# Designing a nanobody against outer-membrane lipoprotein LolB

The target, LolB: MAAVAGRAWRRLAGAAMLLALAACGTLPQPTGQPAADAFSRAGRFAITATETSDGTQQAVQGGFVWRDDGNRYQLDLTTPLGSTEARVEGQPGAAMLTRSNGTRMQAPDPDSLAEDALGSPVPVSGLRDWLRGKPGEPAPQALQSDAQGHPASFTQRGWQARLSRYDAQGPQLLVLERLEGTRRIVVRLVVDSP

The starting nanobody: QVQLVESGGGLVQAGGSLRLSCAASESLSGFLAIGWFRQAPGPEREFVATISIATGITYYRNSVKGRFTISRDNAKNTVYLQMNNMKPEDTAVYYCAAESLDNDLRGPGYNYWGQGTQVTVSS

Predicted starting complex, target first:
């Protein structure tokens, strides 16, 4: 009884050590590998809306954090002090806005939700590609590249985009311009260094 | 440091024409937009016209549409305001202003301003 129990205990202890090593080798990795398009970028933004008939301007600014696992994205919009004011999250065809007061709104696309949160049009649906410097669909028009072959200037999704200051992950400066009716909208994003 | 220098102001009779120039100390390609503003006696500068450097699209205050034309010469780093069919209410100090491409998020609107040039329209 004791000898058999002792052997069973040493085998269980050895198996537990091996299982612990196997568990260390199989410790919870992020479920699934990151998709090829997974990324994260954070920084600050400013949006300026100018009435073209009289030149009056309104502006909003803050911080952003984009987290993307290749399937779902999450955009956090923060105050200048870093507190999350609103979150837009989802996937193609399904987006949700959550405000700091707990209010939630759903839409098929994120752009209308971001506009509701920020008071100005914001091309969240394009930012997924542009933050990586990889304009996707629909094919960009008037594409020009910088000396290193990165996309630098193009029109896509109704926005004129200027991308520059590329690091290994993508552009650190994005300047997006659109005329919407009588309003000229300029969205600037400055991405933090890694 | 970016400098903008206006020229071409002066006295003109109602119905006349005048062309303002704004010479930039740097290439226009470093700007998002360049525009003209004016100030008559009073506290506020009034928008007149803007040209987007990247798109070439021009925007005008409604009261000058069809009379004023903004244009650029990239080789000379210069933006022009052609003012036709001028009216006494166009009398003002005219300022050139530029919106830099990268403004470090230092707020909305135009980052650089010229010193201004007087335009006077006699009746």
């Amino acid at each position: 009884m004791a000898a058999v129990a002792g052997r069973a205990w040493r085998r269980l202890a050895g198996a537990a050590m091996l299982l612990a090593l196997a568990a260390c080798g199989t410790l919870p990795q992020p479920t699934g590998q990151p998709a090829a398009d997974a990324f994260s970028r954070a920084g600050r933004f400013a949006i300026t809306a100018t009435e073209t008939s009289d030149g009056t301007q309104q502006a909003v600014q803050g911080g952003f954090v984009w987290r993307d696992d290749g399937n779902r994205y999450q955009l956090d919009l923060t105050t200048p002090l870093g507190s999350t004011e609103a979150r837009v999250e989802g996937q193609p065809g399904a987006a949700m806005l959550t405000r700091s007061n707990g209010t939630r709104m759903q839409a098929p696309d994120p752009d209308s939700l971001a506009e509701d949160a920020l008071g100005s049009p914001v091309p969240v649906s394009g930012l997924r590609d542009w933050l990586r410097g990889k304009p996707g669909e629909p094919a960009p028009q008037a594409l020009q590249s910088d000396a290193q072959g990165h996309p630098a200037s193009f029109t896509q999704r109704g926005w004129q985009a200027r991308l520059s200051r590329y690091d290994a992950q993508g552009p650190q400066l994005l300047v997006l311009e659109r005329l919407e009716g009588t309003r000229r909208i300029v969205v600037r994003l400055v991405v933090d260094s890694p | 440091q970016v400098q903008l220098v206006e020229s071409g102001g002066g006295l003109v009779q109602a119905g006349g024409s005048l062309r303002l120039s704004c010479a930039a100390s740097e290439s226009l390609s470093g700007f998002l937009a360049i525009g003209w503003f004016r100030q008559a006696p009073g506290p506020e500068r009034e928008f007149v016209a803007t040209i987007s450097i990247a798109t070439g699209i021009t925007y005008y205050r409604n009261s000058v549409k069809g009379r004023f034309t903004i244009s650029r010469d990239n080789a000379k780093n210069t933006v022009y305001l052609q003012m036709n069919n001028m009216k006494p209410e166009d009398t003002a100090v005219y300022y050139c202003a530029a919106e830099s491409l990268d403004n470090d998020l230092r707020g909305p609107g135009y980052n650089y301003w010229g010193q201004g040039t007087q335009v006077t329209v006699s009746s």

The site lies mostly on β-strands of LolB. It is rich in arginine (R44, R162, R165, R184, R188), with the acidic E177 and nonpolar residues such as A46, V175, L179 and V190 among them. The starting binder meets it mainly through its variable loops, CDR1, CDR2 and CDR3. Residues are numbered sequentially along each chain, without an antibody numbering scheme.

All structures and effects on binding here are a model's predictions, plausible but unmeasured. Every change is in the binder, and each mutant is built from and compared with the working design, the best one so far.

1. What does L32V + R106D, in CDR1 and CDR3, do? It ranks better than the start and becomes the working design. The shorter valine still lies against target V175 but no longer reaches V186, and the backbone hydrogen bond to target R162 passes from binder S29 to F31. Position 106 has no lasting contact before or after, though trading a positive charge for a negative one may suit so basic a site. Neither change can be credited alone.

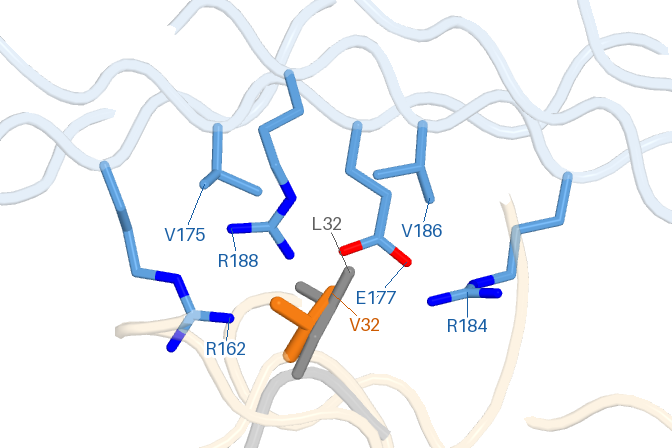
L32V beside target V175 and V186, with the old side chain in gray, the new one in orange and target residues in blue. Each close-up shows one of several predicted models, with close polar atoms joined by dashes; a bond that most other predictions lack is treated as absent in the text.

2. How does A54E + E99M + G107T + P108H fare? This mutant ranks far worse, and the model cannot place it reliably on LolB. In the working design, A54 in CDR2 rests against target Q160 and R162. In CDR3, E99 forms salt bridges with target R184 and R188, P108 lies on target T48 and A59, and G107 has no stable partner. Uncharged methionine cannot replace those salt bridges, a likely cost, but the other changes add bulk and may share the blame.

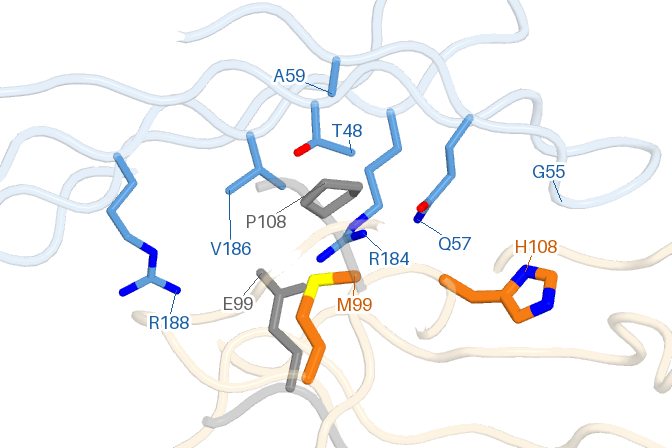
E99M and P108H, laid onto the working design's pose, near target T48, A59, R184 and R188.

3. What follows from T55Y + N103E? The pair is predicted to diminish binding greatly, and no trustworthy complex emerges. Binder T55 sits against target Q160, while N103 lies along target R188 and makes a backbone hydrogen bond to it. Glutamate might seem a natural partner for that arginine, but any attraction is not enough here. The tyrosine ring may be too large for its place in CDR2, although the two effects cannot be separated.

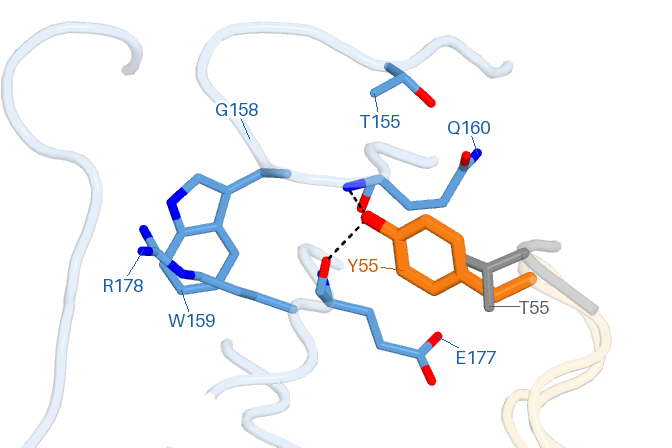
T55Y among target W159, Q160, E177 and R178.

4. And N103Y by itself? It ranks worse. The tyrosine keeps contact with target R188 and reaches A46, and binder E99 also comes to lie against that arginine. However, the backbone hydrogen bonds to R188 from binder positions 103 and 101 both disappear. The ring seems to gain surface at the price of the CDR3 backbone's fit.

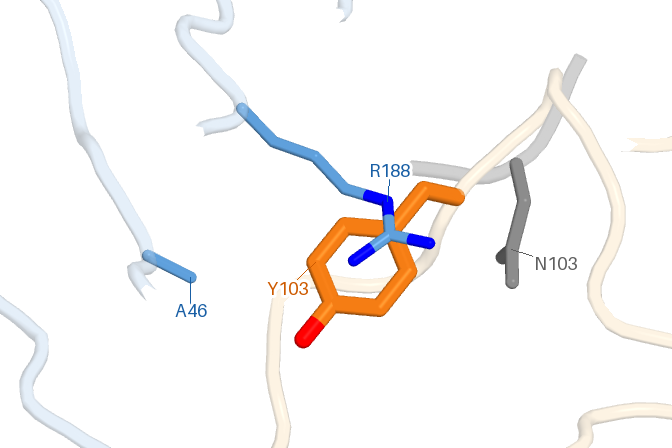
N103Y with target A46 and R188.

5. What is the effect of D104W, next along CDR3? The ranking is essentially unchanged, so the working design keeps D104. Its salt bridge to target R165 is traded for a tryptophan spread over target R44, F45, A46, Q61, R188 and V190. Elsewhere, binder E99 gains a hydrogen bond to target T48 and binder L101 loses its packing against target R162, among other shifts. Gains and losses apparently cancel, so a broader footprint need not mean a better design.

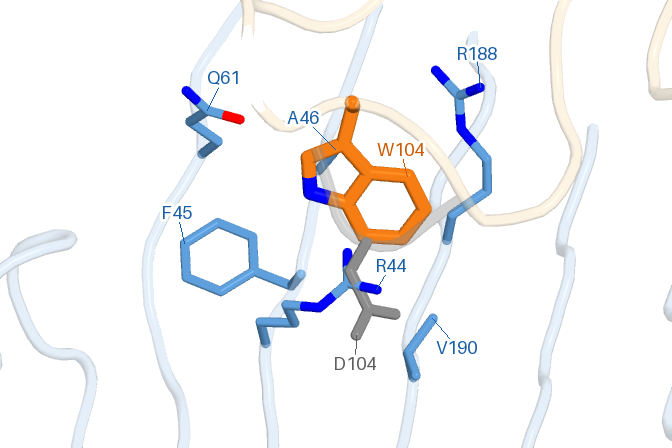
D104W, with the old binder laid onto the new pose, near target R44, F45, A46, Q61, R188 and V190.

6. What happens with S52G in CDR2? Predicted binding diminishes sharply. Binder S52 makes a hydrogen bond to target E177, whereas glycine has no hydroxyl to offer the carboxylate and holds no lasting contact. Nearby, binder A54 also slips off target R162. This single change suggests that the small polar side chain anchors the loop, though glycine's flexibility may add to the loss.

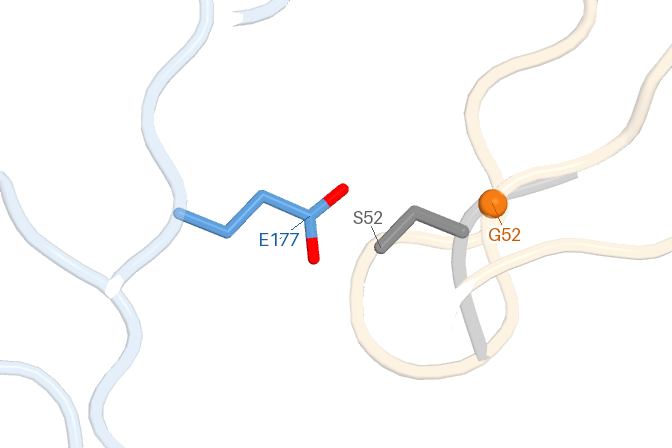
S52G opposite target E177.

7. Where does S52H + G107L rank? Far worse, with no dependable binding geometry. Histidine can form hydrogen bonds, but its ring probably does not fit where serine meets target E177. Binder G107 has no regular contact to lose, yet leucine could alter the shape of CDR3, so either change may contribute.

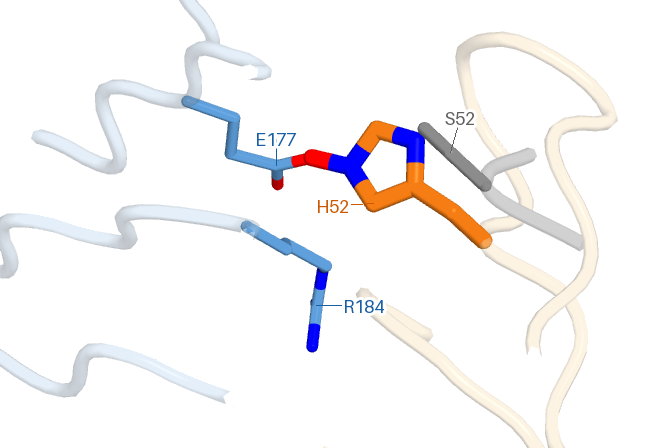
S52H near target E177 and R184.

8. What about S52A + L101T? A large drop in binding is predicted, and the nanobody's position becomes uncertain. Alanine is close to serine in size but lacks the hydroxyl that bonds to target E177. Binder L101 lies against target R162 and V175 and makes a backbone hydrogen bond to R188. A shorter, more polar threonine would probably cover that surface less well.

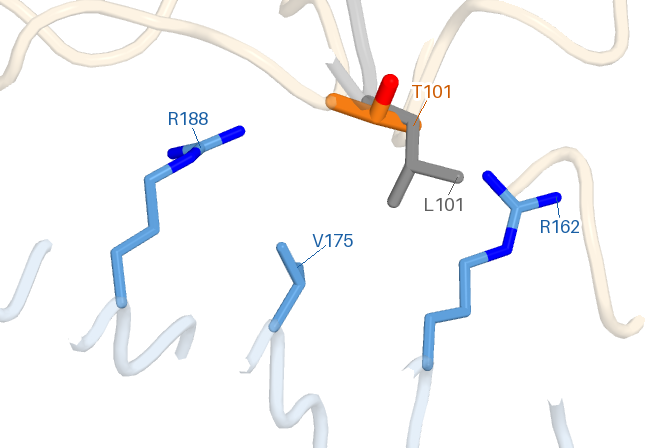
L101T beside target R162, V175 and R188.

9. What does A54G do in CDR2? It is predicted to boost binding and is carried forward. Alanine presses against target Q160 and R162, which glycine only grazes. Meanwhile binder T55 gains contact with target E177, and binder I57 takes over from Y59 against target L179. Removing a methyl group appears to let the rest of the loop settle more favorably.

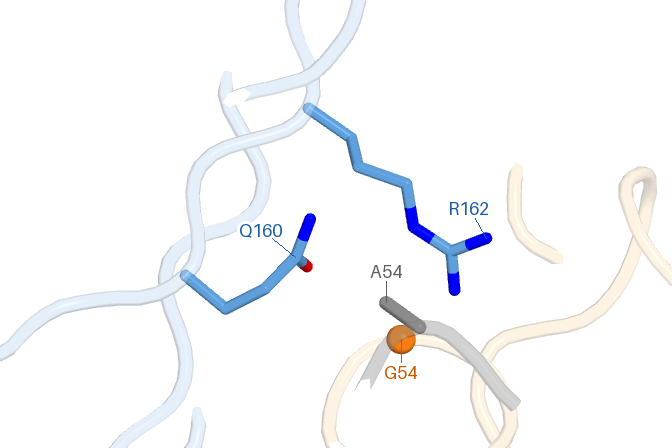
A54G next to target Q160 and R162.

10. How does G54Q, at the same position, compare? It ranks far worse. Glutamine makes hydrogen bonds to target S153 and R162 and lies against Q160 and R162, which looks attractive locally. But binder T55 loses target E177, and binder I57 loses target L179. The order of glycine, then alanine, then glutamine suggests that leaving room here matters more than making contacts.

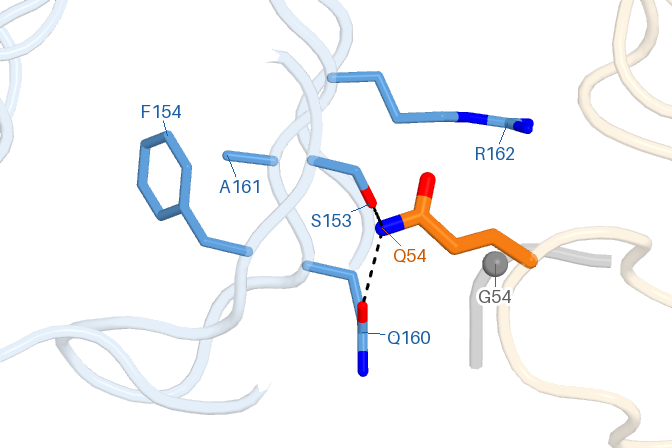
G54Q among target S153, Q160 and R162.

11. What comes of S52A + I57V + Y59H + L101V? The mutant ranks far worse, and the model finds no convincing way to dock it. The serine's hydrogen bond to target E177 is again impossible. The other changes shrink side chains that supply packing: I57 against target L179, Y59 against target T52 and R184, and L101 against target R162 and V175. Given the S52G result, losing the hydroxyl could be enough, so little can be concluded about the rest.

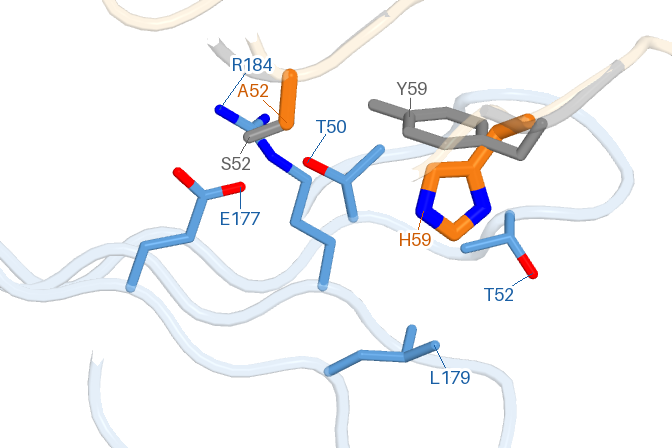
Y59H and S52A, laid onto the working design's pose, near target T52, E177, L179 and R184.

12. How does F31W + S52R + G54T + D102Y turn out? It is expected to diminish binding severely, and its contacts cannot be read with confidence. Arginine could in principle pair with target E177, but it is much longer than serine and brings positive charge near target R184. Threonine restores bulk at binder position 54, and tyrosine cannot keep the salt bridge from D102 to target R165. Binder F31 bonds to target R162 through the backbone, so the effect of tryptophan is harder to guess.

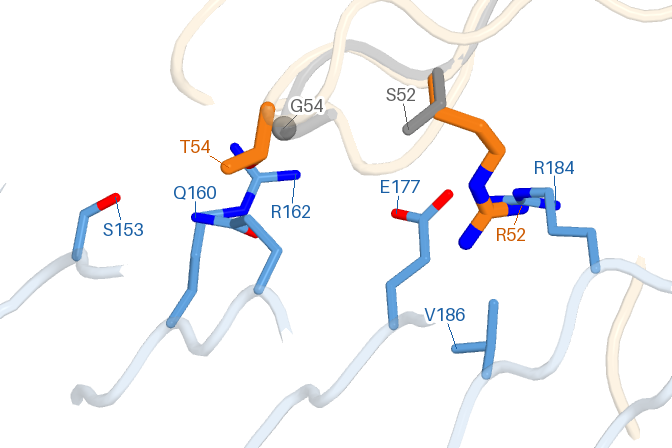
G54T and S52R, laid onto the working design's pose, near target Q160, R162, E177 and R184.

13. What is the result of A33S + T55I + N103Q + P108V? It ranks better, and all four changes enter the working design. Isoleucine keeps threonine's contacts with target Q160 and E177 and extends its nonpolar surface to R178 and L179. Binder Q103 makes a backbone hydrogen bond to target R188, which N103 by this stage only brushes. Position 108 moves from target T48 to A46, while position 33 stays at the fringe of target R184. Fuller CDR2 packing and the regained hydrogen bond are plausible reasons, but this mutant isolates neither.

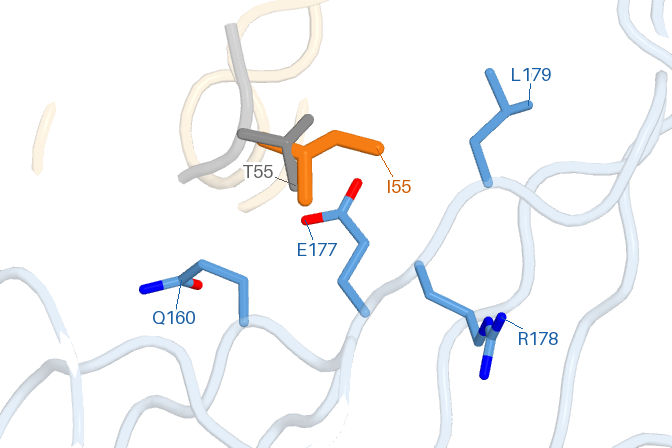
T55I with target Q160, E177, R178 and L179.

14. What does I57T + Y59R + D104G + V108A bring? It ranks far worse, leaving no reliable complex to inspect. The changes reduce the nonpolar surface that meets target L179 and A46, and remove the carboxylate that pairs with target R165. They also replace the ring resting on target T52 with a positive charge near target R184. Since D104W loses the same salt bridge without penalty, albeit with new packing, that loss alone may not explain the result.

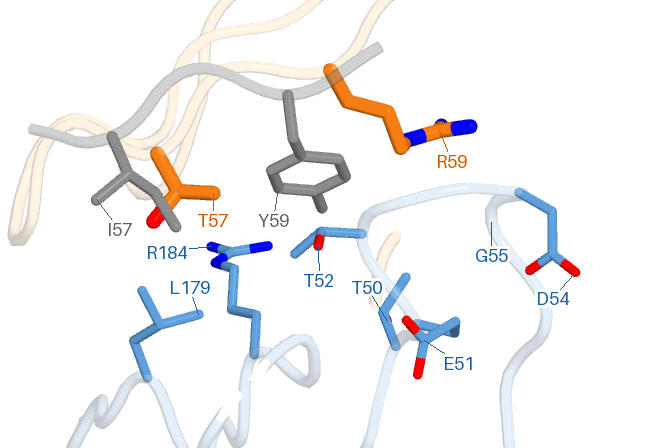
Y59R and I57T near target T52, L179 and R184.

15. How does S33E + I57L + L105S + D106A do? The model predicts greatly diminished binding and settles on no clear arrangement. The leading suspect is L105S, because the leucine covers target R44, F45, A46, R188 and V190, a patch that a small polar serine could hardly fill. Still, binder position 33 grows and gains a charge, position 57 changes shape against target L179, and position 106 loses its charge, so the cause remains open.

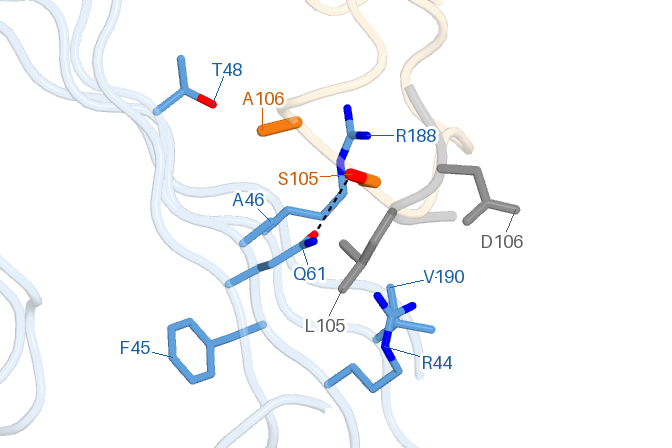
L105S and D106A with target R44, F45, A46, R188 and V190.

16. What does I55S do on its own? It ranks worse, and isoleucine stays. Serine retains target Q160 but gives up E177, R178 and L179. Binder Y59 replaces I57 against target L179, and binder S29 and V32 regain contacts with target R162 and V175, respectively, without making up the difference. This supports a role for the larger nonpolar side chain at position 55.

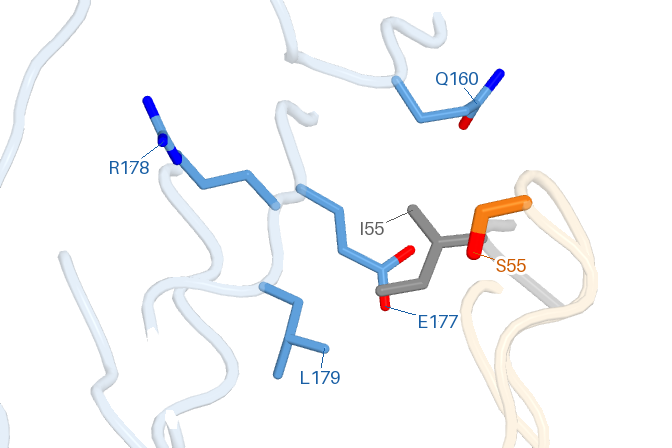
I55S beside target Q160, E177, R178 and L179.

The best design overall is mutant 13, which carries L32V + A33S + A54G + T55I + N103Q + R106D + P108V. It ranks far better than the start, and its interface is predicted with confidence.

Its sequence: QVQLVESGGGLVQAGGSLRLSCAASESLSGFVSIGWFRQAPGPEREFVATISIGIGITYYRNSVKGRFTISRDNAKNTVYLQMNNMKPEDTAVYYCAAESLDQDLDGVGYNYWGQGTQVTVSS

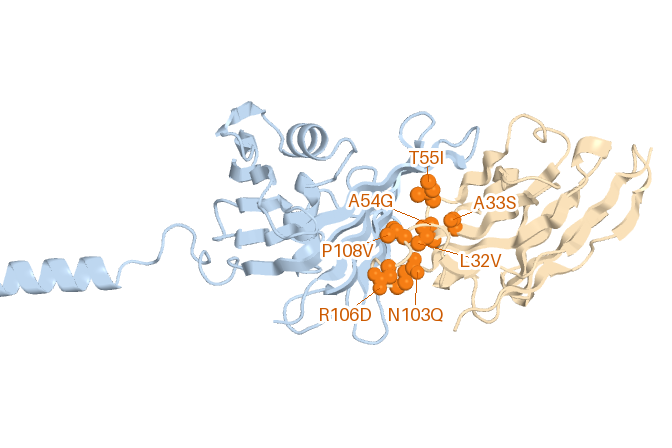
The final complex, with LolB in pale blue, the nanobody in pale orange and side chains that differ from the start as orange spheres.

In the binder's CDR2, the predictions favor serine at 52 to hydrogen-bond with target E177, glycine at 54 to leave room, and a medium-sized nonpolar residue such as isoleucine at 55. Single changes support each of these preferences. Binder I57 and Y59 extend the packing to target L179 and T52.

In CDR3, the favored design sets acids against arginines: E99 with target R184 and R188, and D102 and the replaceable D104 with target R165. Leucines at 101 and 105 cover the surfaces around target V175 and A46, while backbone hydrogen bonds from positions 100, 101 and 103 hold target R188. Most of these preferences rest on modelled contacts and combined changes, so they are less certain.

The predictions argue against replacing binder S52, adding bulk at 54, shrinking 55 to serine or putting tyrosine at 103, and more tentatively against removing E99 or the CDR3 leucines. At this site, a side chain's new contacts seem to help only if its neighbors keep their fit.